The target is a thiol:disulfide interchange protein DsbD N-terminal domain-containing protein from a Bacteroidota bacterium, possibly just one domain of it.

Target sequence: MNCCSLFLFVVLSLFGDQQKQFVSFNDTEVRISEEKEILIITLPFTIDEGYHIQAESETLNNLIATEISFEKNGSFDILYYKFSLTNYETVVLNEFSHRVLSDKVEVTLALKFKENKSKKGLGLNGELYYQACDDQRCFFPRSLAFNVAL

Starting minibinder sequence: QRAELSADVEAILDSASFYPIRKGDEPYFRVELPAADPENAREAAEEVRRVYKGNPKLDIRIR

Folding the sequences together gives this model.
């Protein structure tokens, strides 16, 4: 087994546990502004063409509503967040109508640093948990991890 | 949130189909799991039940 074969094997092993995603995090389009001690951060996501995800509220009882979560950190607090850009649709699946998101989604959050904490090298880690559908069926829920340098 | 699963079980879940159905007057959610191996089928079904917190209105089918 030569060096090239070993490297290829390791790379393939690292990708073996990934589920297909229907949503992308547009990391180059993140926006951060500061108002006094608070950062206002906008997180942009794109839903793949041909798919939609359940809205963050008012979905079918058995479908997973879109949720966002953030890893706790001793250096800052998340004060609030909201889905600040949403393209809602009402779609019908097997005669059941439900509210979905399509195309672009933005989440805006407010973050406050704790006093006397270093801000150097900090990142915001989070996860978008969602259930996607096409016109015929829904898929098993997905988790999309993301990171933002602060 | 997702438990660590074998690649075979993950593939079954990735290929699963979820859609609403009626059983009488009640809405249920049919889940079709494409699994040939009984142990993989059991593990995939257990993961679906875990994700939906044991929701009694799931109708899980092995295909």
């Amino acid at each position: 087994m030569n060096c090239c074969s070993l490297f290829l094997f390791v790379v393939l092993s690292l990708f073996g546990d990934q589920q297909k995603q229907f949503v992308s995090f547009n990391d180059t389009e993140v926006r951060i502004s500061e108002e006094k001690e608070i950062l206002i951060i906008t997180l942009p996501f794109t839903i793949d063409e041909g798919y939609h995800i359940q809205a963050e509220s008012e979905t079918l009882n058995n479908l997973i509503a879109t949720e966002i979560s953030f890893e706790k950190n001793g250096s800052f607090d998340i004060l609030y967040y909201k889905f600040s850009l949403t393209n809602y649709e009402t779609v019908v699946l097997n005669e059941f109508s439900h509210r979905v998101l399509s195309d672009k989604v933005e989440v805006t959050l407010a973050l406050k640093f704790k006093e006397n904490k270093s801000k150097k090298g900090l990142g915001l880690n989070g996860e978008l948990y969602y259930q996607a559908c096409d016109d015929q069926r829904c898929f098993f829920p997905r988790s999309l991890a993301f990171n933002v340098a602060l | 949130q997702r438990a660590e699963l074998s690649a075979d079980v993950e593939a079954i879940l990735d290929s699963a189909s979820f859609y609403p159905i009626r059983k009488g007057d009640e809405p249920y959610f049919r889940v079709e799991l494409p699994a040939a191996d009984p142990e993989n089928a059991r593990e995939a079904a257990e993961e679906v039940r875990r994700v939906y917190k044991g929701n009694p209105k799931l109708d899980i089918r092995i295909r």

All structures and effects on binding described here are computed predictions, and none has been measured.

## Candidate 1

As far as binding the target goes, Ala7Tyr/Asn55Lys is predicted to be neutral. Binder position 7, in the first helix, makes no stable target contact with either side chain. In a binder loop, Asn55 hydrogen-bonds to target Asn62, whereas lysine only grazes target Asn61, Leu63 and Ile64. That hydrogen bond appears dispensable, and the starting design remains the template for further substitutions.

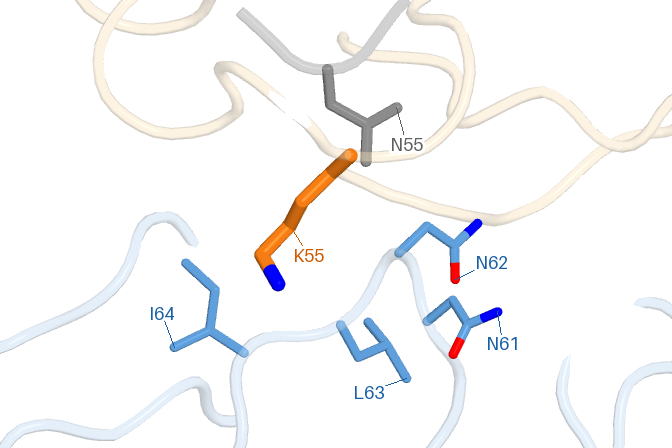
Asn55Lys beside target Asn61, Asn62, Leu63 and Ile64, with the old side chain gray, the new one orange and target residues blue. Dashes in these pictures mark polar contacts in a single prediction; only those that persist from model to model count as bonds in the text.

## Candidate 2

In the Gln1Leu/Glu47Lys variant, predicted recognition of the target is intact. The binder's first residue loses a marginal contact with target Glu127. In the second helix, Lys47 rests against target Phe140, which glutamate only brushes. The added contact brings no evident gain, and neither substitution is kept.

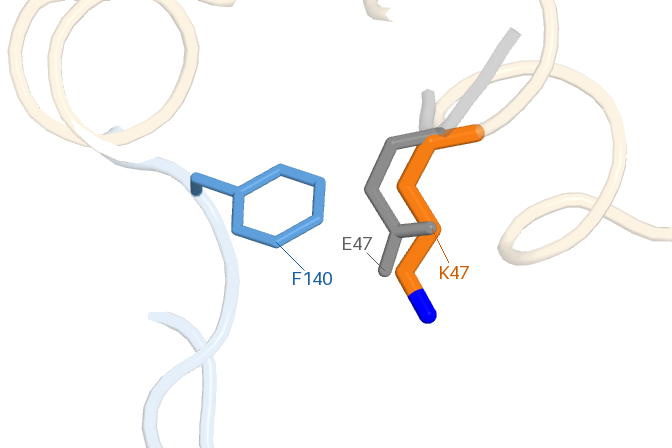
Glu47Lys with target Phe140.

## Candidate 3

Modelled binding after Glu10Asp/Leu13Tyr deteriorates sharply. In the template's first helix, Glu10 skims target Gly16 and Leu13 packs against target Phe140. The variant has no reliable docked arrangement. A bulky tyrosine may not fit where leucine does, but its effect cannot be separated from that of Asp10.

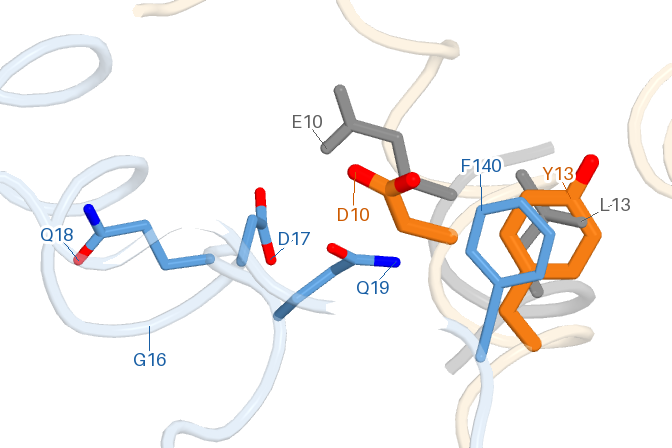
Glu10Asp/Leu13Tyr with target Gly16, Asp17, Gln18, Gln19 and Phe140.

## Candidate 4

Binding to the target after Pro20Lys is predicted to be greatly reduced. Pro20, in the binder's first strand, lies against target Leu93, Asn94 and Phe96, with a backbone hydrogen bond to Asn94. With lysine the binder shifts, and position 20 pairs with the backbone of target Asn62 instead. New contacts form elsewhere, but binder Leu13 leaves target Phe140 and binder Asp14 leaves target Gln19. A charged side chain probably suits the largely hydrophobic patch at Leu93 and Phe96 poorly.

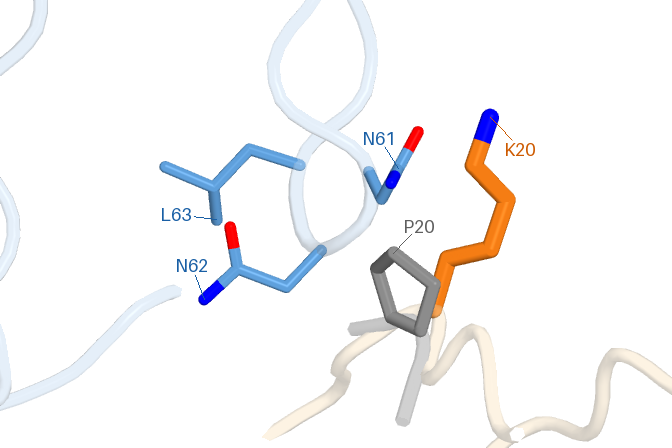
Pro20Lys with target Asn61, Asn62 and Leu63, the old binder laid onto the new pose.

## Candidate 5

If we introduce Leu5Pro/Ile21Tyr, the model gives looser binding. Binder position 5, in a loop, has no lasting target contact before or after. On the first strand, Ile21 grazes target Asn94 and Phe96, and tyrosine grazes only Phe96. These small differences do not explain the loss, and the template stays as it is.

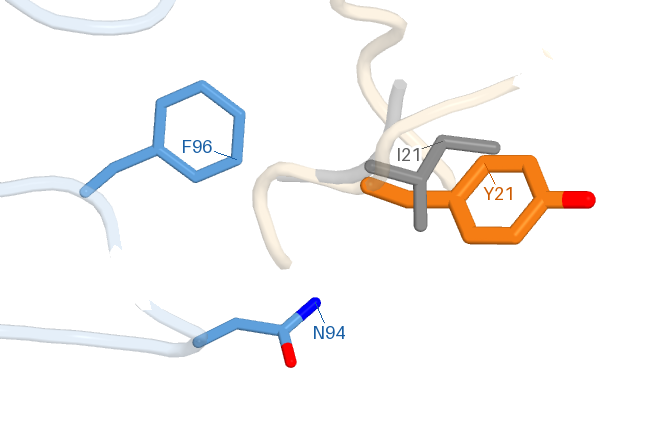
Ile21Tyr with target Asn94 and Phe96.

## Candidate 6

For Pro20Leu, the predicted outcome is a gain of affinity. Leucine keeps the packing against target Leu93 and Phe96 and the backbone hydrogen bond to Asn94, and it also reaches target Asn62. Binder Phe29 gains contact with target Cys138, while binder Ser17 stops packing against target Arg137 and binder Asn55 loses its hydrogen bond to Asn62.

Leucine probably covers this patch more fully than proline, without the charge that lysine brings. This candidate becomes the template.

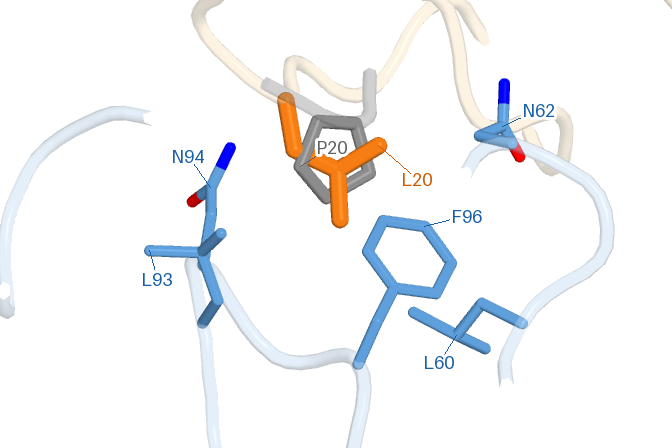
Pro20Leu with target Leu60, Asn62, Leu93, Asn94 and Phe96.

## Candidate 7

As far as binding the target goes, Ser17Leu/Tyr52Phe is predicted to be beneficial. On the binder's first strand, Ser17 hydrogen-bonds to target Arg137, whereas leucine packs against Arg137 and Phe139. In the second helix, removing the hydroxyl of Tyr52 removes a hydrogen bond to target Gln131. The phenylalanine ring stays on target Ile64 and also lies against Gln131 and Pro141, and binder Val51 now meets Pro141 too.

Both substitutions trade a hydrogen bond for nonpolar contact, which may pay because exposed hydrogen bonds compete with water. Neither can be credited alone, and both join Leu20 in the template.

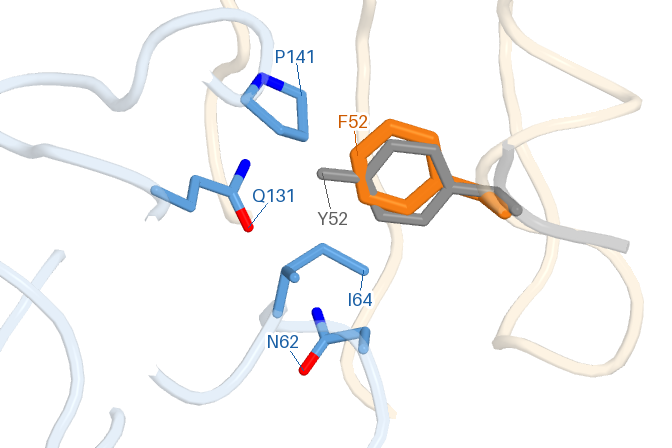
Tyr52Phe with target Asn62, Ile64, Gln131 and Pro141.

## Candidate 8

In the Asn55Met variant, computed recognition of the target is about the same. By now binder Asn55 only brushes target Asn61 and Asn62. Methionine settles against Asn62, but a flexible side chain on a polar loop residue may bury little useful surface. The template keeps Asn55.

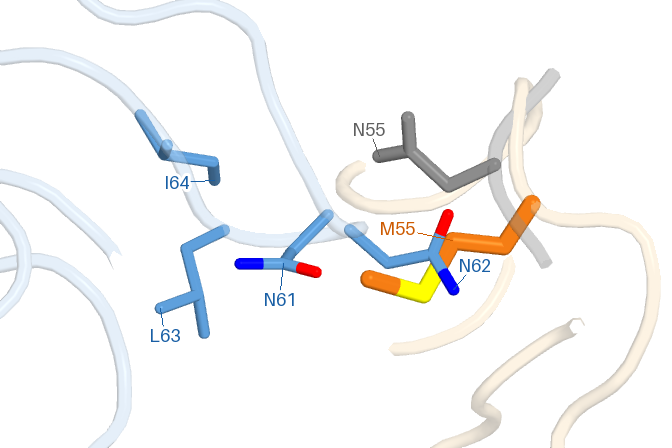
Asn55Met with target Asn61, Asn62, Leu63 and Ile64.

## Candidate 9

Predicted binding after Val51Leu/Asn55Glu deteriorates. In the binder's second helix, Leu51 retains valine's contacts with target Phe140 and Pro141 and adds Ile64. However, binder Val48 loses Phe140 and binder Phe52 loses Pro141. Glu55 remains as peripheral as asparagine. The larger leucine may displace its neighbours, although the new charge could also contribute. Both substitutions are dropped.

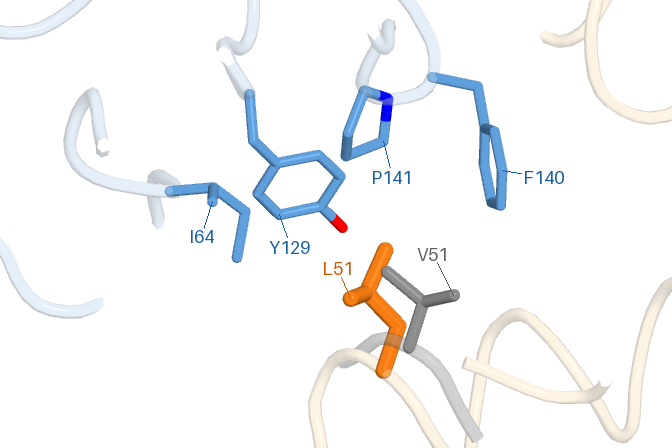
Val51Leu with target Ile64, Tyr129, Phe140 and Pro141.

## Candidate 10

Binding to the target after Asp14Asn is expected to be essentially unchanged. In the binder's first helix, Asp14 packs against and hydrogen-bonds to target Gln19, and forms both a backbone hydrogen bond and a salt bridge with target Arg142. Asparagine preserves everything except the salt bridge, suggesting that shape and hydrogen bonding matter more here than charge. The template keeps Asp14.

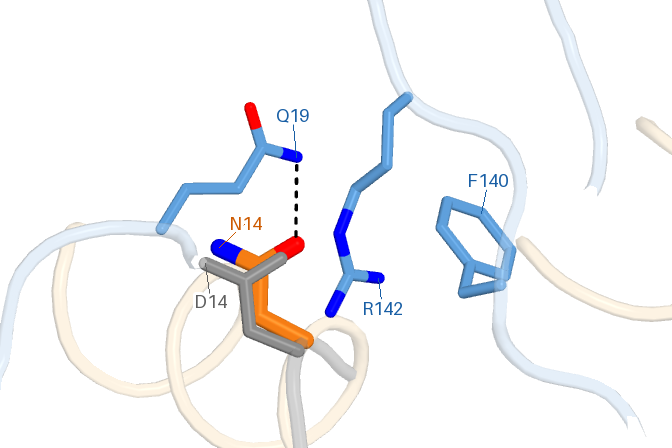
Asp14Asn with target Gln19, Phe140 and Arg142.

## Candidate 11

If we introduce Tyr19Phe/Ile21Val, the prediction is steady binding. Both positions lie on the binder's first strand. Phenylalanine rests on target Arg137 as tyrosine does, and valine, like isoleucine, hardly reaches target Asn94 and Phe96. These conservative substitutions leave the contacts alone and are not carried forward.

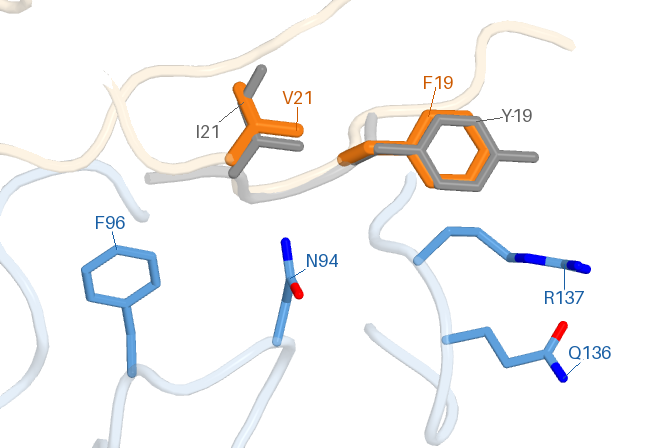
Tyr19Phe/Ile21Val with target Asn94, Phe96, Gln136 and Arg137.

## Candidate 12

For Phe18His/Pro27Val, the predicted outcome is a large loss of affinity. Binder Phe18, on the first strand, pairs backbone to backbone with target Cys138 and packs against Cys138, Phe139 and Phe140. Histidine keeps all this and adds a hydrogen bond to the Phe140 backbone, while binder Phe52 gains contact with Phe140. On the second strand, Val27 retains proline's contact with target Phe96 but loses Asn62.

The contacts alone hardly explain so large a drop. Placing a polar ring among hydrophobic residues may be costly, but Val27 could share the blame.

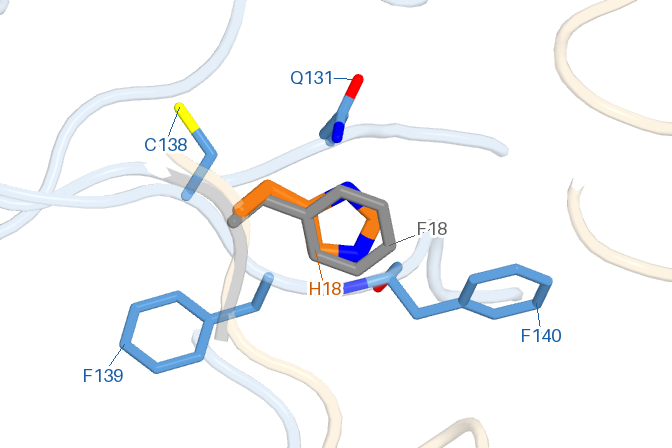
Phe18His with target Gln131, Cys138, Phe139 and Phe140.

## Candidate 13

As far as binding the target goes, Pro27Asn/Pro56Asn is neutral in the model. Binder Asn27 stays against target Phe96 and replaces proline's packing on target Asn62 with a hydrogen bond. In a binder loop, Asn56 packs against Asn62 and hydrogen-bonds to it, backbone included, where proline has no stable contact. Meanwhile, binder Arg22 loses its salt bridge to target Glu95. The gains and losses may cancel, and the template keeps both prolines.

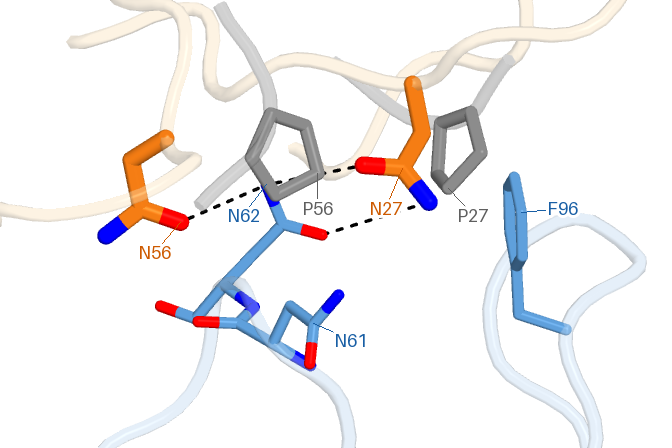
Pro27Asn/Pro56Asn with target Asn61, Asn62 and Phe96.

## Candidate 14

In the Leu13Ala variant, predicted recognition of the target is poorer. Alanine still touches target Phe140, but a methyl group covers much less of an aromatic ring than leucine does. Since this substitution is made alone, it points directly to the value of the binder's leucine, which stays.

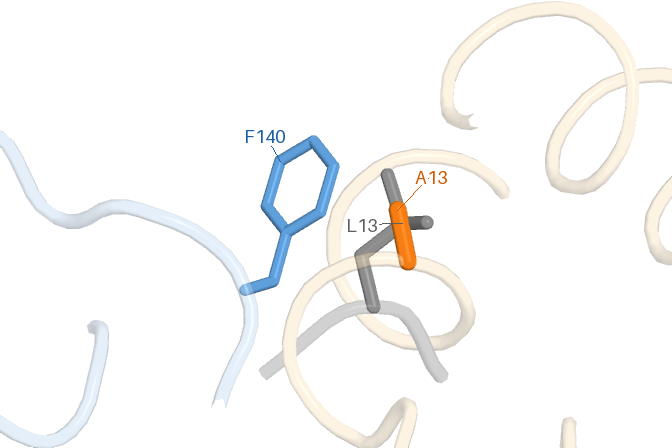
Leu13Ala with target Phe140.

## Candidate 15

Modelled binding after Tyr19Phe remains comparable. Either ring at binder position 19 lies against target Arg137. As in candidate 11, the hydroxyl seems to add little, and the template is unchanged.

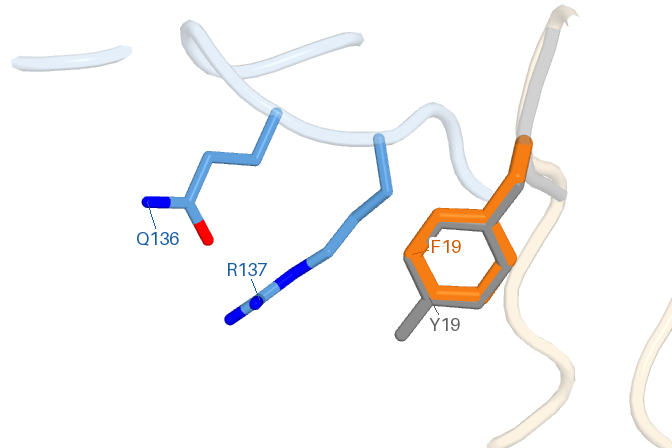
Tyr19Phe with target Gln136 and Arg137.

## Candidate 16

Binding to the target after Leu13His/Asp14Val is predicted to be severely reduced, and the model cannot place the binder with confidence. Histidine puts a polar ring where binder Leu13 meets target Phe140. Valine lacks the side-chain hydrogen bonding that aspartate or asparagine offers near target Gln19 and Arg142. Either change could undermine the first helix's hold on the target.

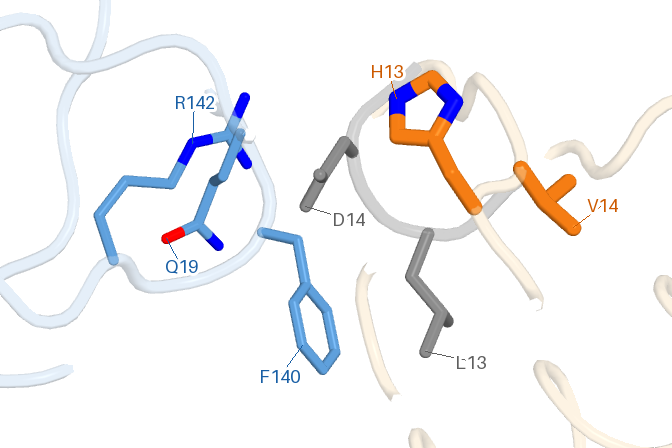
Leu13His/Asp14Val with target Gln19, Phe140 and Arg142, the variant laid onto the earlier design's pose.

## Candidate 17

If we introduce Leu13Ile/Phe18Trp, we can expect far looser binding, again without a trustworthy pose. In the template, both binder positions press against target Phe140. Isoleucine branches closer to the backbone than leucine, and tryptophan is bulkier than phenylalanine. Both are hydrophobic, so shape probably matters here too, though their separate effects are unknown.

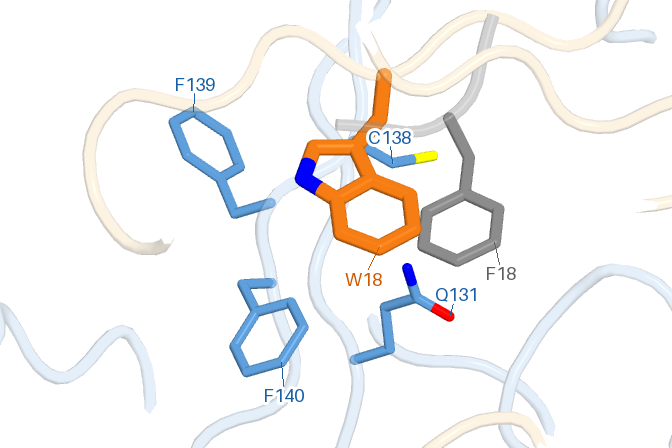
Phe18Trp with target Gln131, Cys138, Phe139 and Phe140.

## Candidate 18

For Ile21Glu, the predicted outcome is no real change in affinity. Glutamate only skirts target Asn94 and Phe96, as isoleucine does. Binder position 21 seems peripheral enough to accept a charge, unlike position 20 with lysine. The template keeps Ile21.

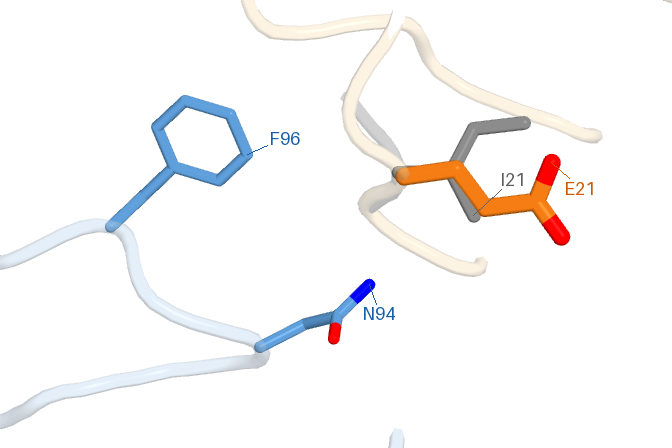
Ile21Glu with target Asn94 and Phe96.

## Candidate 19

As far as binding the target goes, Tyr19Gln/Leu20Pro is predicted to be neutral. Binder Gln19 has only a faint contact with target Arg137. The restored Pro20 lies against target Leu93, Asn94 and Gln136, giving up leucine's contacts with Asn62 and Phe96 and its backbone hydrogen bond. Binder Arg22 gains packing on target Glu95 and binder Phe29 on target Leu93, while binder Val51 loses target Pro141.

This rearrangement may compensate, so leucine's earlier advantage could depend on the surrounding residues. The template is retained.

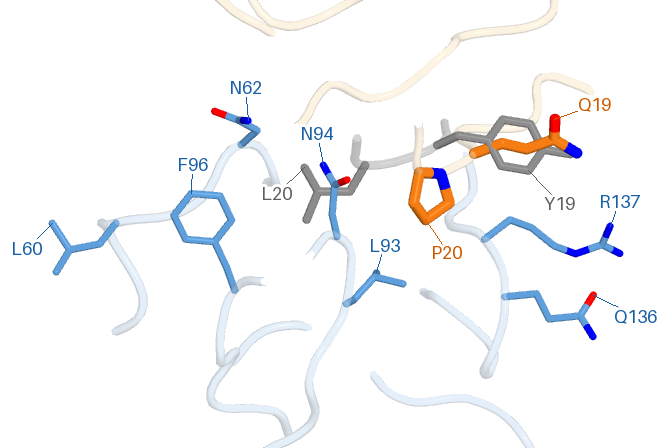
Tyr19Gln/Leu20Pro with target Leu60, Asn62, Leu93, Asn94, Phe96, Gln136 and Arg137.

## What the predictions favor

The best design overall is candidate 7, which carries Ser17Leu/Pro20Leu/Tyr52Phe. It has a confidently modelled interface and is predicted to bind far better than the starting design.

Final sequence: QRAELSADVEAILDSALFYLIRKGDEPYFRVELPAADPENAREAAEEVRRVFKGNPKLDIRIR

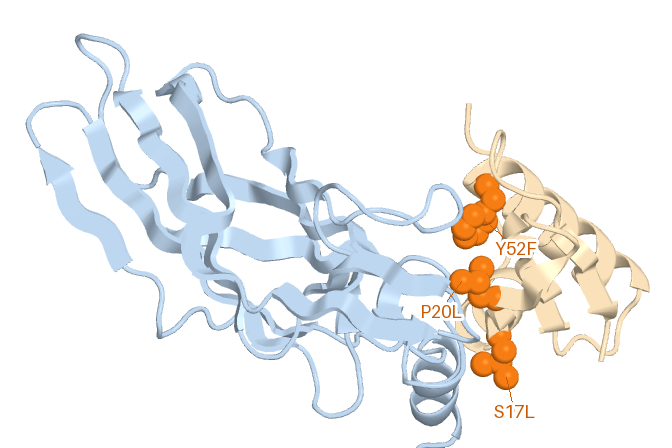
The whole final complex, with the target pale blue, the binder pale orange and side chains that differ from the start as orange spheres.

The predictions favor a close hydrophobic fit around target Phe140, supplied by binder Leu13, Phe18, Val48 and Val51, with Phe18 also pairing with the backbone of target Cys138. Leucine at binder position 17 and phenylalanine at 52, favored as a pair, extend that surface over target Arg137, Phe139, Ile64, Gln131 and Pro141.

At the patch formed by target Leu93 and Phe96, binder position 20 does best with a nonpolar side chain: leucine, or proline in some settings. Binder Arg22 and Pro27 also cover Phe96. Position 14 suits a small hydrogen-bonding residue, aspartate or asparagine, facing target Gln19 and Arg142. Binder positions 19, 21 and 55 accept several side chains, and extra contacts with target Asn62 alone bring no evident gain.

The clearest things to avoid are lysine at binder position 20 and alanine at 13. Other replacements of Leu13 or Phe18, valine at 14 and leucine at 51 also look risky, although each appears only alongside another substitution.